A nanobody against a gamma-glutamylcyclotransferase AIG2-like domain-containing protein

The surface covered by the nanobody consisted of a helical face bearing charged, polar and hydrophobic side chains, together with a second helical patch and neighbouring loops. It belonged to a gamma-glutamylcyclotransferase AIG2-like domain-containing protein.

Target sequence: MFAIVYGTLKQGHSNNGILKNSKFVVGGVVRGFKLYYAGFPVAAPSEGDCIKVEVWDIGNPENDKTATETLQRLDWLEGYREDAPDGSMYLRKPVTVFTDDGGRVEGQMYVGNSRSWRDFKAMREMGKDETGIYQWP

Starting nanobody: EVQLVESGGGLVQPGGSLRLSCAASDYTFSDLDMGWYRQAPGKGREFVAAIFTDGLTAYADSVKGRFTISRDNSKNTVYLQMNSLRAEDTAVYYCAANDFEKGGKEYWGQGTQVTVSS

Predicted complex (target, then binder):
């Protein structure tokens, strides 16, 4: 399973230690999203926008205890509940990453749950880089 | 079944400090990931900090550098040291536990009120 991270789970960031038994694969972008700031980064659907991400291989949560533990810690940090997604702060969703080396990979990304966030439009947008792509510094 | 009891909340001036404690009633404490969440009036419950069974810590960006989570397994207790408190830290603070040996079962305390007011 690939975990697609764009905020505090990125290399050199405060929560990256959750991925200590995982492997960085490649950087890339996810299309159709922008970033908001709410004390932490929140990815939200936005046609025509892109966010900068990292791809991490967490192993296979179905048959590896270490990978299962990593996934559960990610879900807990993000407030995602697979058995009750409507009450979650973030949703874990499949996304396509357009990788920096020109390829593509499928992975799982935590996106803001519109049912838990009253109005994304009232939140501050994060800045874009010189190529017009949102990223968490 | 794990029971969690928070203490140490109160009224404090901006820039002040508080230390929250959460005592667990279960001798399996060392197997639990422990954390703190908070809920301000009219808002959802938000993550504050976690300390995992392997000693790894995680923090919300809004509290990083100001709050420190720690645990004492011999006392079945997790602590949250809160420094440089701000009005936006006003909330009910909840202790939480996650038991991976029981399929990620969650436990929640009753909460303790923290009020930061001049």

All structures and binding changes described here were computed, not observed in an experiment. Numbering runs sequentially along each chain and follows no antibody scheme. Each variant was made from the best design up to that point, called the parent sequence, and all mutations were in the binder.

The first variant carried F52R in CDR2, and predicted binding worsened greatly. F52 had rested against target I18, R73 and W76, whereas the arginine variant could not be placed reliably. A positive charge was probably ill suited to a largely hydrophobic site that already held an arginine.

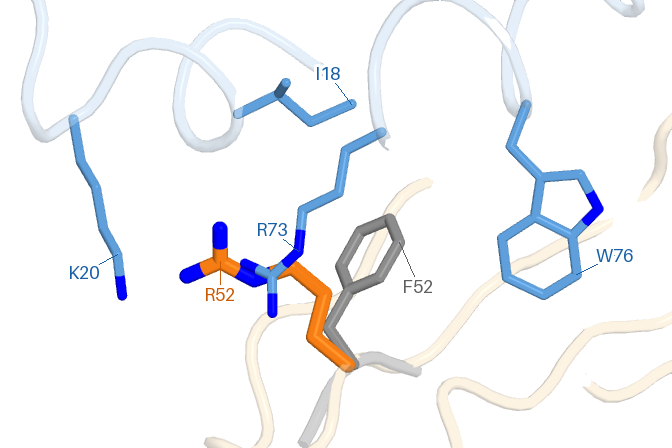
F52R laid onto the earlier design's pose, with the old side chain gray, the new one orange, and target I18, K20, R73 and W76 blue. Only one of the repeated predictions is pictured each time, with dashes for its possible hydrogen bonds; the text follows the consensus of the predictions, so the two can differ.

For predicted binding, D33G+G35L in CDR1 was strongly detrimental. D33 had formed a salt bridge with target R73 and lain against target W76, which G35 only grazed. No dependable complex emerged. Either the lost charge or the added bulk could have been responsible.

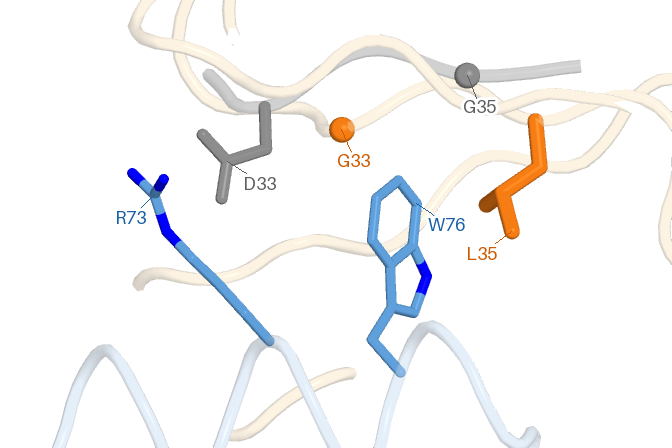
D33G+G35L beside target R73 and W76.

When D54E+F100H was introduced, modelled binding improved. In CDR2, E54 kept the salt bridges to target K20 and R73, and its longer side chain also leaned on K20. In CDR3, H100 retained the phenylalanine's packing against target E69 and Q72 and added a hydrogen bond to Q72, while binder L56 lost contact with target I18. Both mutations plausibly suited their polar surroundings, but neither could be credited alone. This variant became the parent sequence.

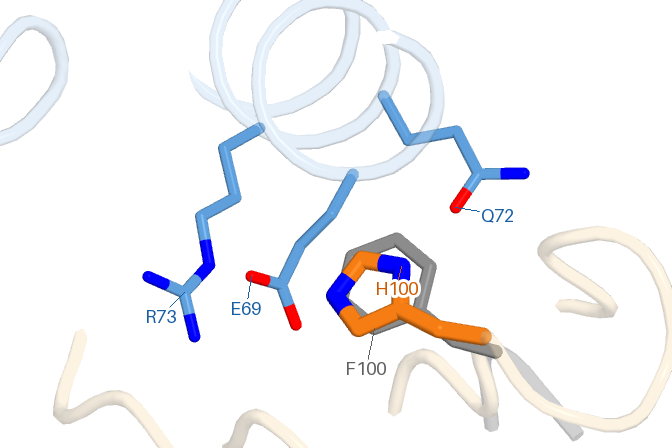
F100H with target E69, Q72 and R73.

After G35V, the binder was expected to hold the target more loosely than the parent sequence did. Valine pressed against target W76, which glycine had scarcely reached, but binder Y37 lost a hydrogen bond to that tryptophan and binder F52 lost its packing there. Binder R45 also came near the like charge of target R81. Filling the space seemed to disturb better contacts around it.

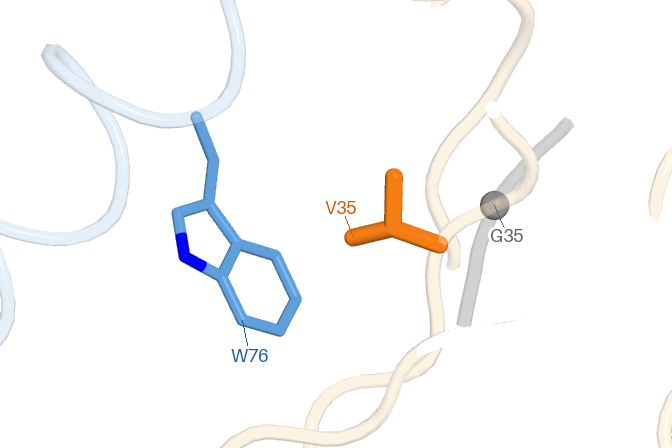
G35V next to target W76.

With G104S in CDR3, computed binding stayed about the same. Glycine had only brushed target Q72, whereas serine lay against it and made a hydrogen bond, and binder E106 gained another to target W76. Such bonds may do little more than replace those made with water. The parent sequence was retained.

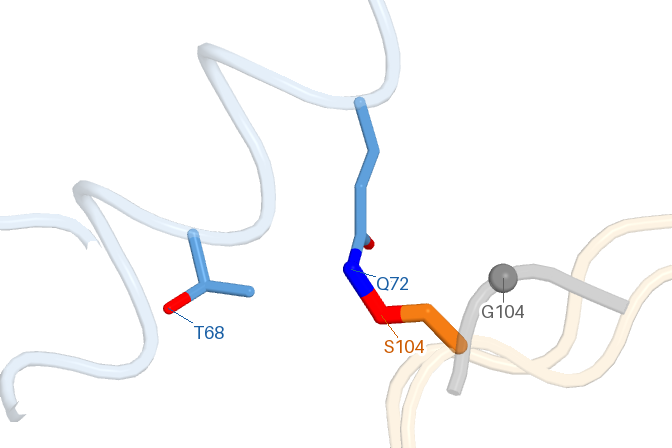
G104S near target T68 and Q72.

F52L was highly detrimental to predicted binding. Where phenylalanine had spanned target I18, R73 and W76, leucine reached only R73. Taken with the arginine variant, this suggested that the site needed a broad, flat ring and that hydrophobicity alone was insufficient.

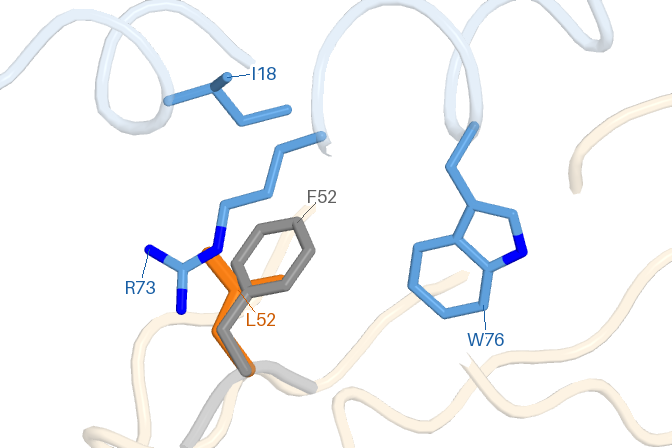
F52L among target I18, R73 and W76.

When E54Q+A97W entered the parent sequence, modelled binding declined steeply. Glutamine removed the charge that had paired with target K20 and R73, and tryptophan put a large ring at a CDR3 position that had hardly touched target W76. The variant had no trustworthy docked arrangement, and the two effects could not be separated.

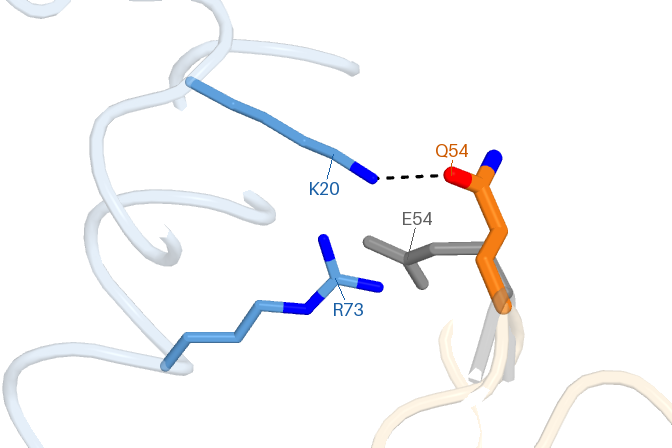
E54Q with target K20 and R73.

After N98L in CDR3, the binder was predicted to grip the target more tightly. Asparagine had contacted only target W76, but leucine also lay along target Q72 and R73, presumably using the hydrocarbon portions of those polar side chains. Binder A50 and E106 gained packing against W76 as well. These gains apparently outweighed the loss of binder H100's packing on Q72 and the approach of binder E101 to the similarly charged target E69. The mutation was carried forward.

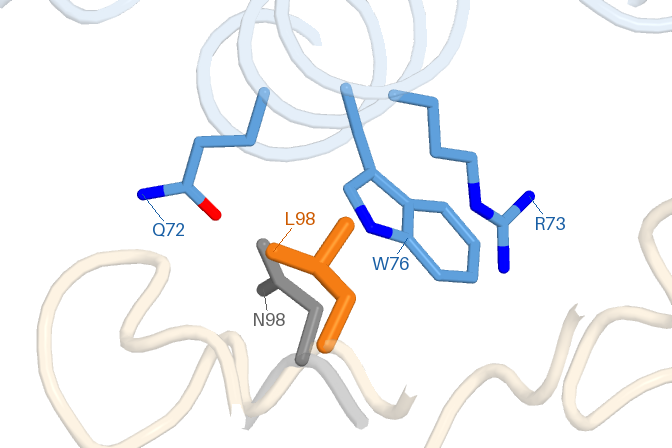
N98L alongside target Q72, R73 and W76.

In the case of H100N, computed binding held about level. Asparagine preserved the histidine's contact with target E69 and its hydrogen bond to target Q72. Backbone hydrogen bonds to Q72 appeared at binder positions 100 and 104, and binder E101 no longer sat close to E69. Either polar residue seemed adequate here, and histidine stayed.

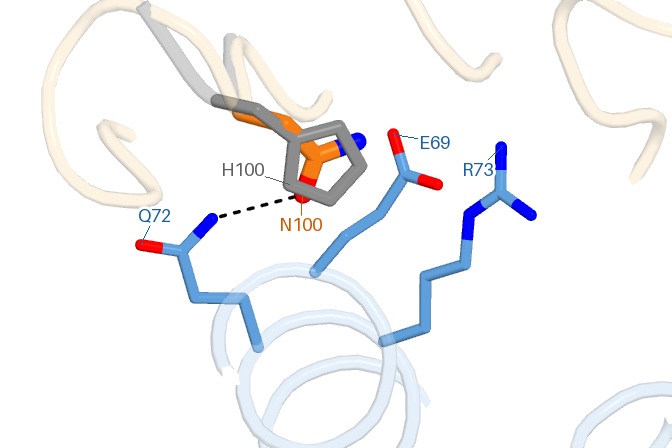
H100N with target E69, Q72 and R73.

For modelled binding, D33Q was severely detrimental. Aspartate had paired with target R73 and touched target W76, and with the longer, neutral glutamine no convincing complex was found. This single mutation pointed to a need for a short acidic side chain, consistent with the earlier result for D33G+G35L.

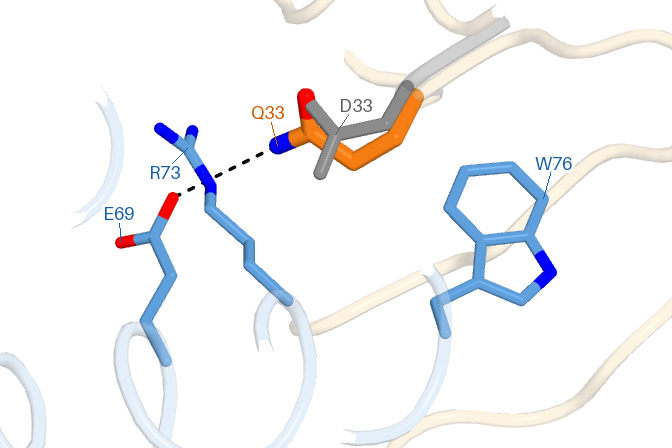
D33Q near target E69, R73 and W76.

When L98W was introduced, predicted binding fell sharply. Tryptophan kept contact with target Q72 and W76 and hydrogen-bonded to Q72, but gave up target R73, and binder E106 came away from W76. New contacts, including binder D61 against target F40 and a salt bridge from E106 to target R81, did not compensate. The ring was probably too large to sit as leucine had.

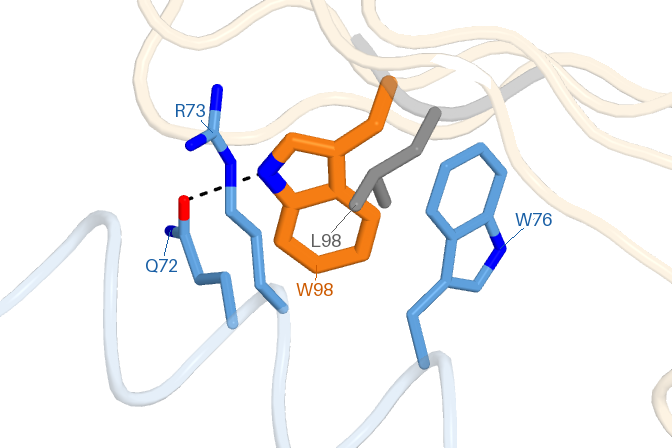
L98W beside target Q72, R73 and W76.

After Y59Q in CDR2, the binder was expected to hold on more tightly than the parent sequence. Both residues made the same backbone hydrogen bond to target N15, so the local contact did not explain the gain. Nearby, however, framework D61 acquired packing and a hydrogen bond with the target's Y37, plus a bond between its backbone and that of target G39. The benefit was therefore probably indirect. Q59 joined the parent sequence.

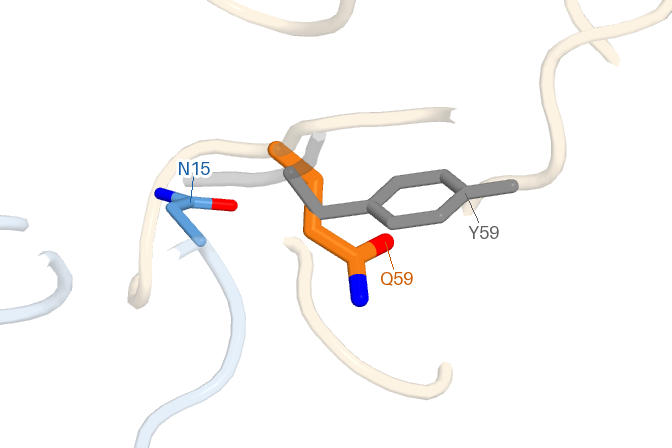
Y59Q next to target N15.

With L98I+E101Y, computed binding became much worse. Isoleucine, which branches closer to the backbone than leucine, touched target W76 but no longer Q72 or R73. Tyrosine replaced the salt bridge to target K65 with simple packing, and binder D61 lost its contacts with target Y37 and G39. Any of these losses might have contributed.

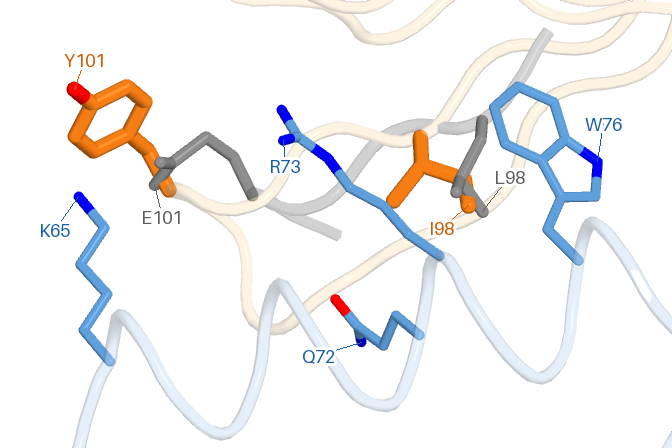
L98I+E101Y with target K65, Q72, R73 and W76.

G104Y was essentially neutral for predicted binding. In place of glycine's slight contact with target Q72, tyrosine spread over target T68, E69 and Q72. Hydrogen bonds formed from binder Y37 and E106 to target W76, and from binder H100 to E69. However, binder L98 withdrew from target Q72 and R73, and binder A96 from W76. Gains and losses appeared to cancel, and the mutation was not kept.

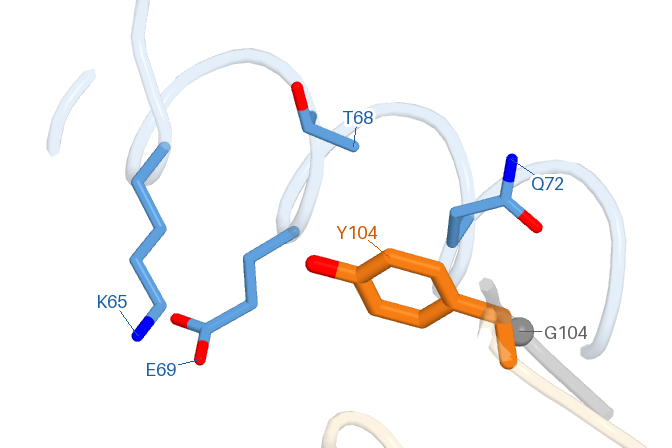
G104Y near target K65, T68, E69 and Q72.

When G103H was introduced into CDR3, modelled binding held roughly steady. Glycine's backbone hydrogen bond to target Q72 gave way to a glancing contact, which suggested that the bond contributed little. The parent sequence was unchanged.

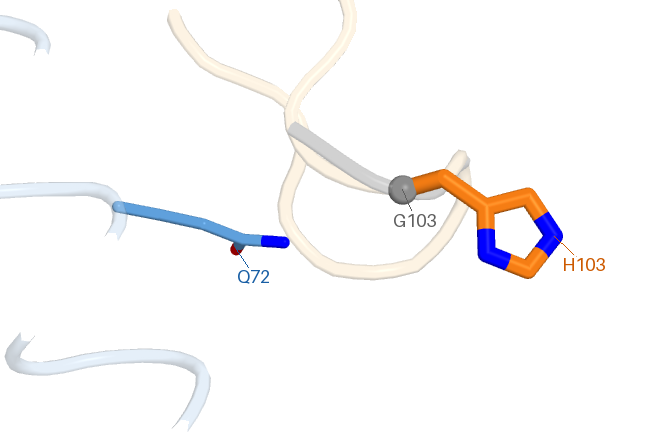
G103H beside target Q72.

After the reversion L98N, the binder was predicted to hold the target more loosely. Asparagine again touched only target W76, abandoning Q72 and R73, and binder A50 and E106 lost their packing against W76. Binder Y37 regained a hydrogen bond to W76, binder H100 settled back against Q72, and binder E101 moved clear of target E69, but these were not enough. Leucine thus kept its modelled advantage in a second sequence background and was retained.

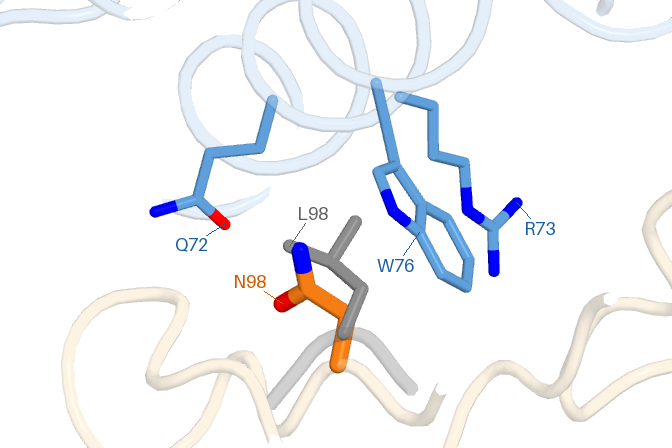
L98N alongside target Q72, R73 and W76.

The best design overall carried D54E+Y59Q+N98L+F100H. It was predicted to bind far better than the starting nanobody, and its interface was modelled with confidence.

Final nanobody: EVQLVESGGGLVQPGGSLRLSCAASDYTFSDLDMGWYRQAPGKGREFVAAIFTEGLTAQADSVKGRFTISRDNSKNTVYLQMNSLRAEDTAVYYCAALDHEKGGKEYWGQGTQVTVSS

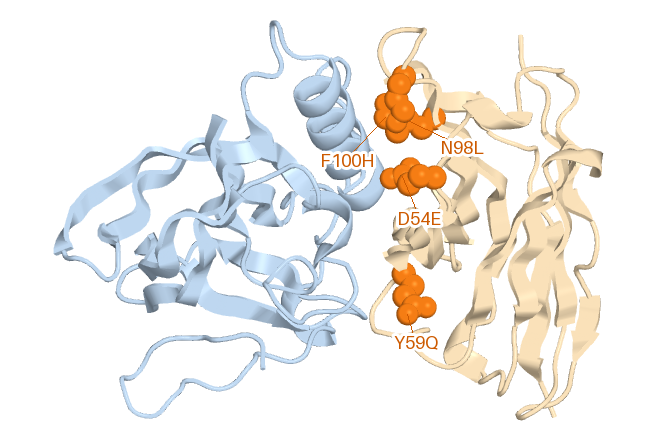
The whole final complex, with the target pale blue, the binder pale orange, and side chains that differ from the start as orange spheres.

The predictions favored a binder fitted closely around target R73 and W76, with a short acid at position 33, an aromatic ring at 52 and leucine at 98. The preferred design also had glutamate at 54 between target K20 and R73 and a polar residue at 100 facing target Q72, although these two arrived together. It kept glutamate at 101 opposite target K65, a pairing never tested alone. Glutamine at 59 was favored, apparently because it helped the framework meet the target around G39.

Binder positions 103 and 104 tolerated the mutations tried but gained nothing clear from them. The predictions argued against neutralizing position 33, replacing the ring at 52, enlarging the glycine at 35, or exchanging leucine at 98 for a polar or much bulkier residue. Added contacts generally brought no predicted benefit when they displaced the existing packing around target R73 and W76.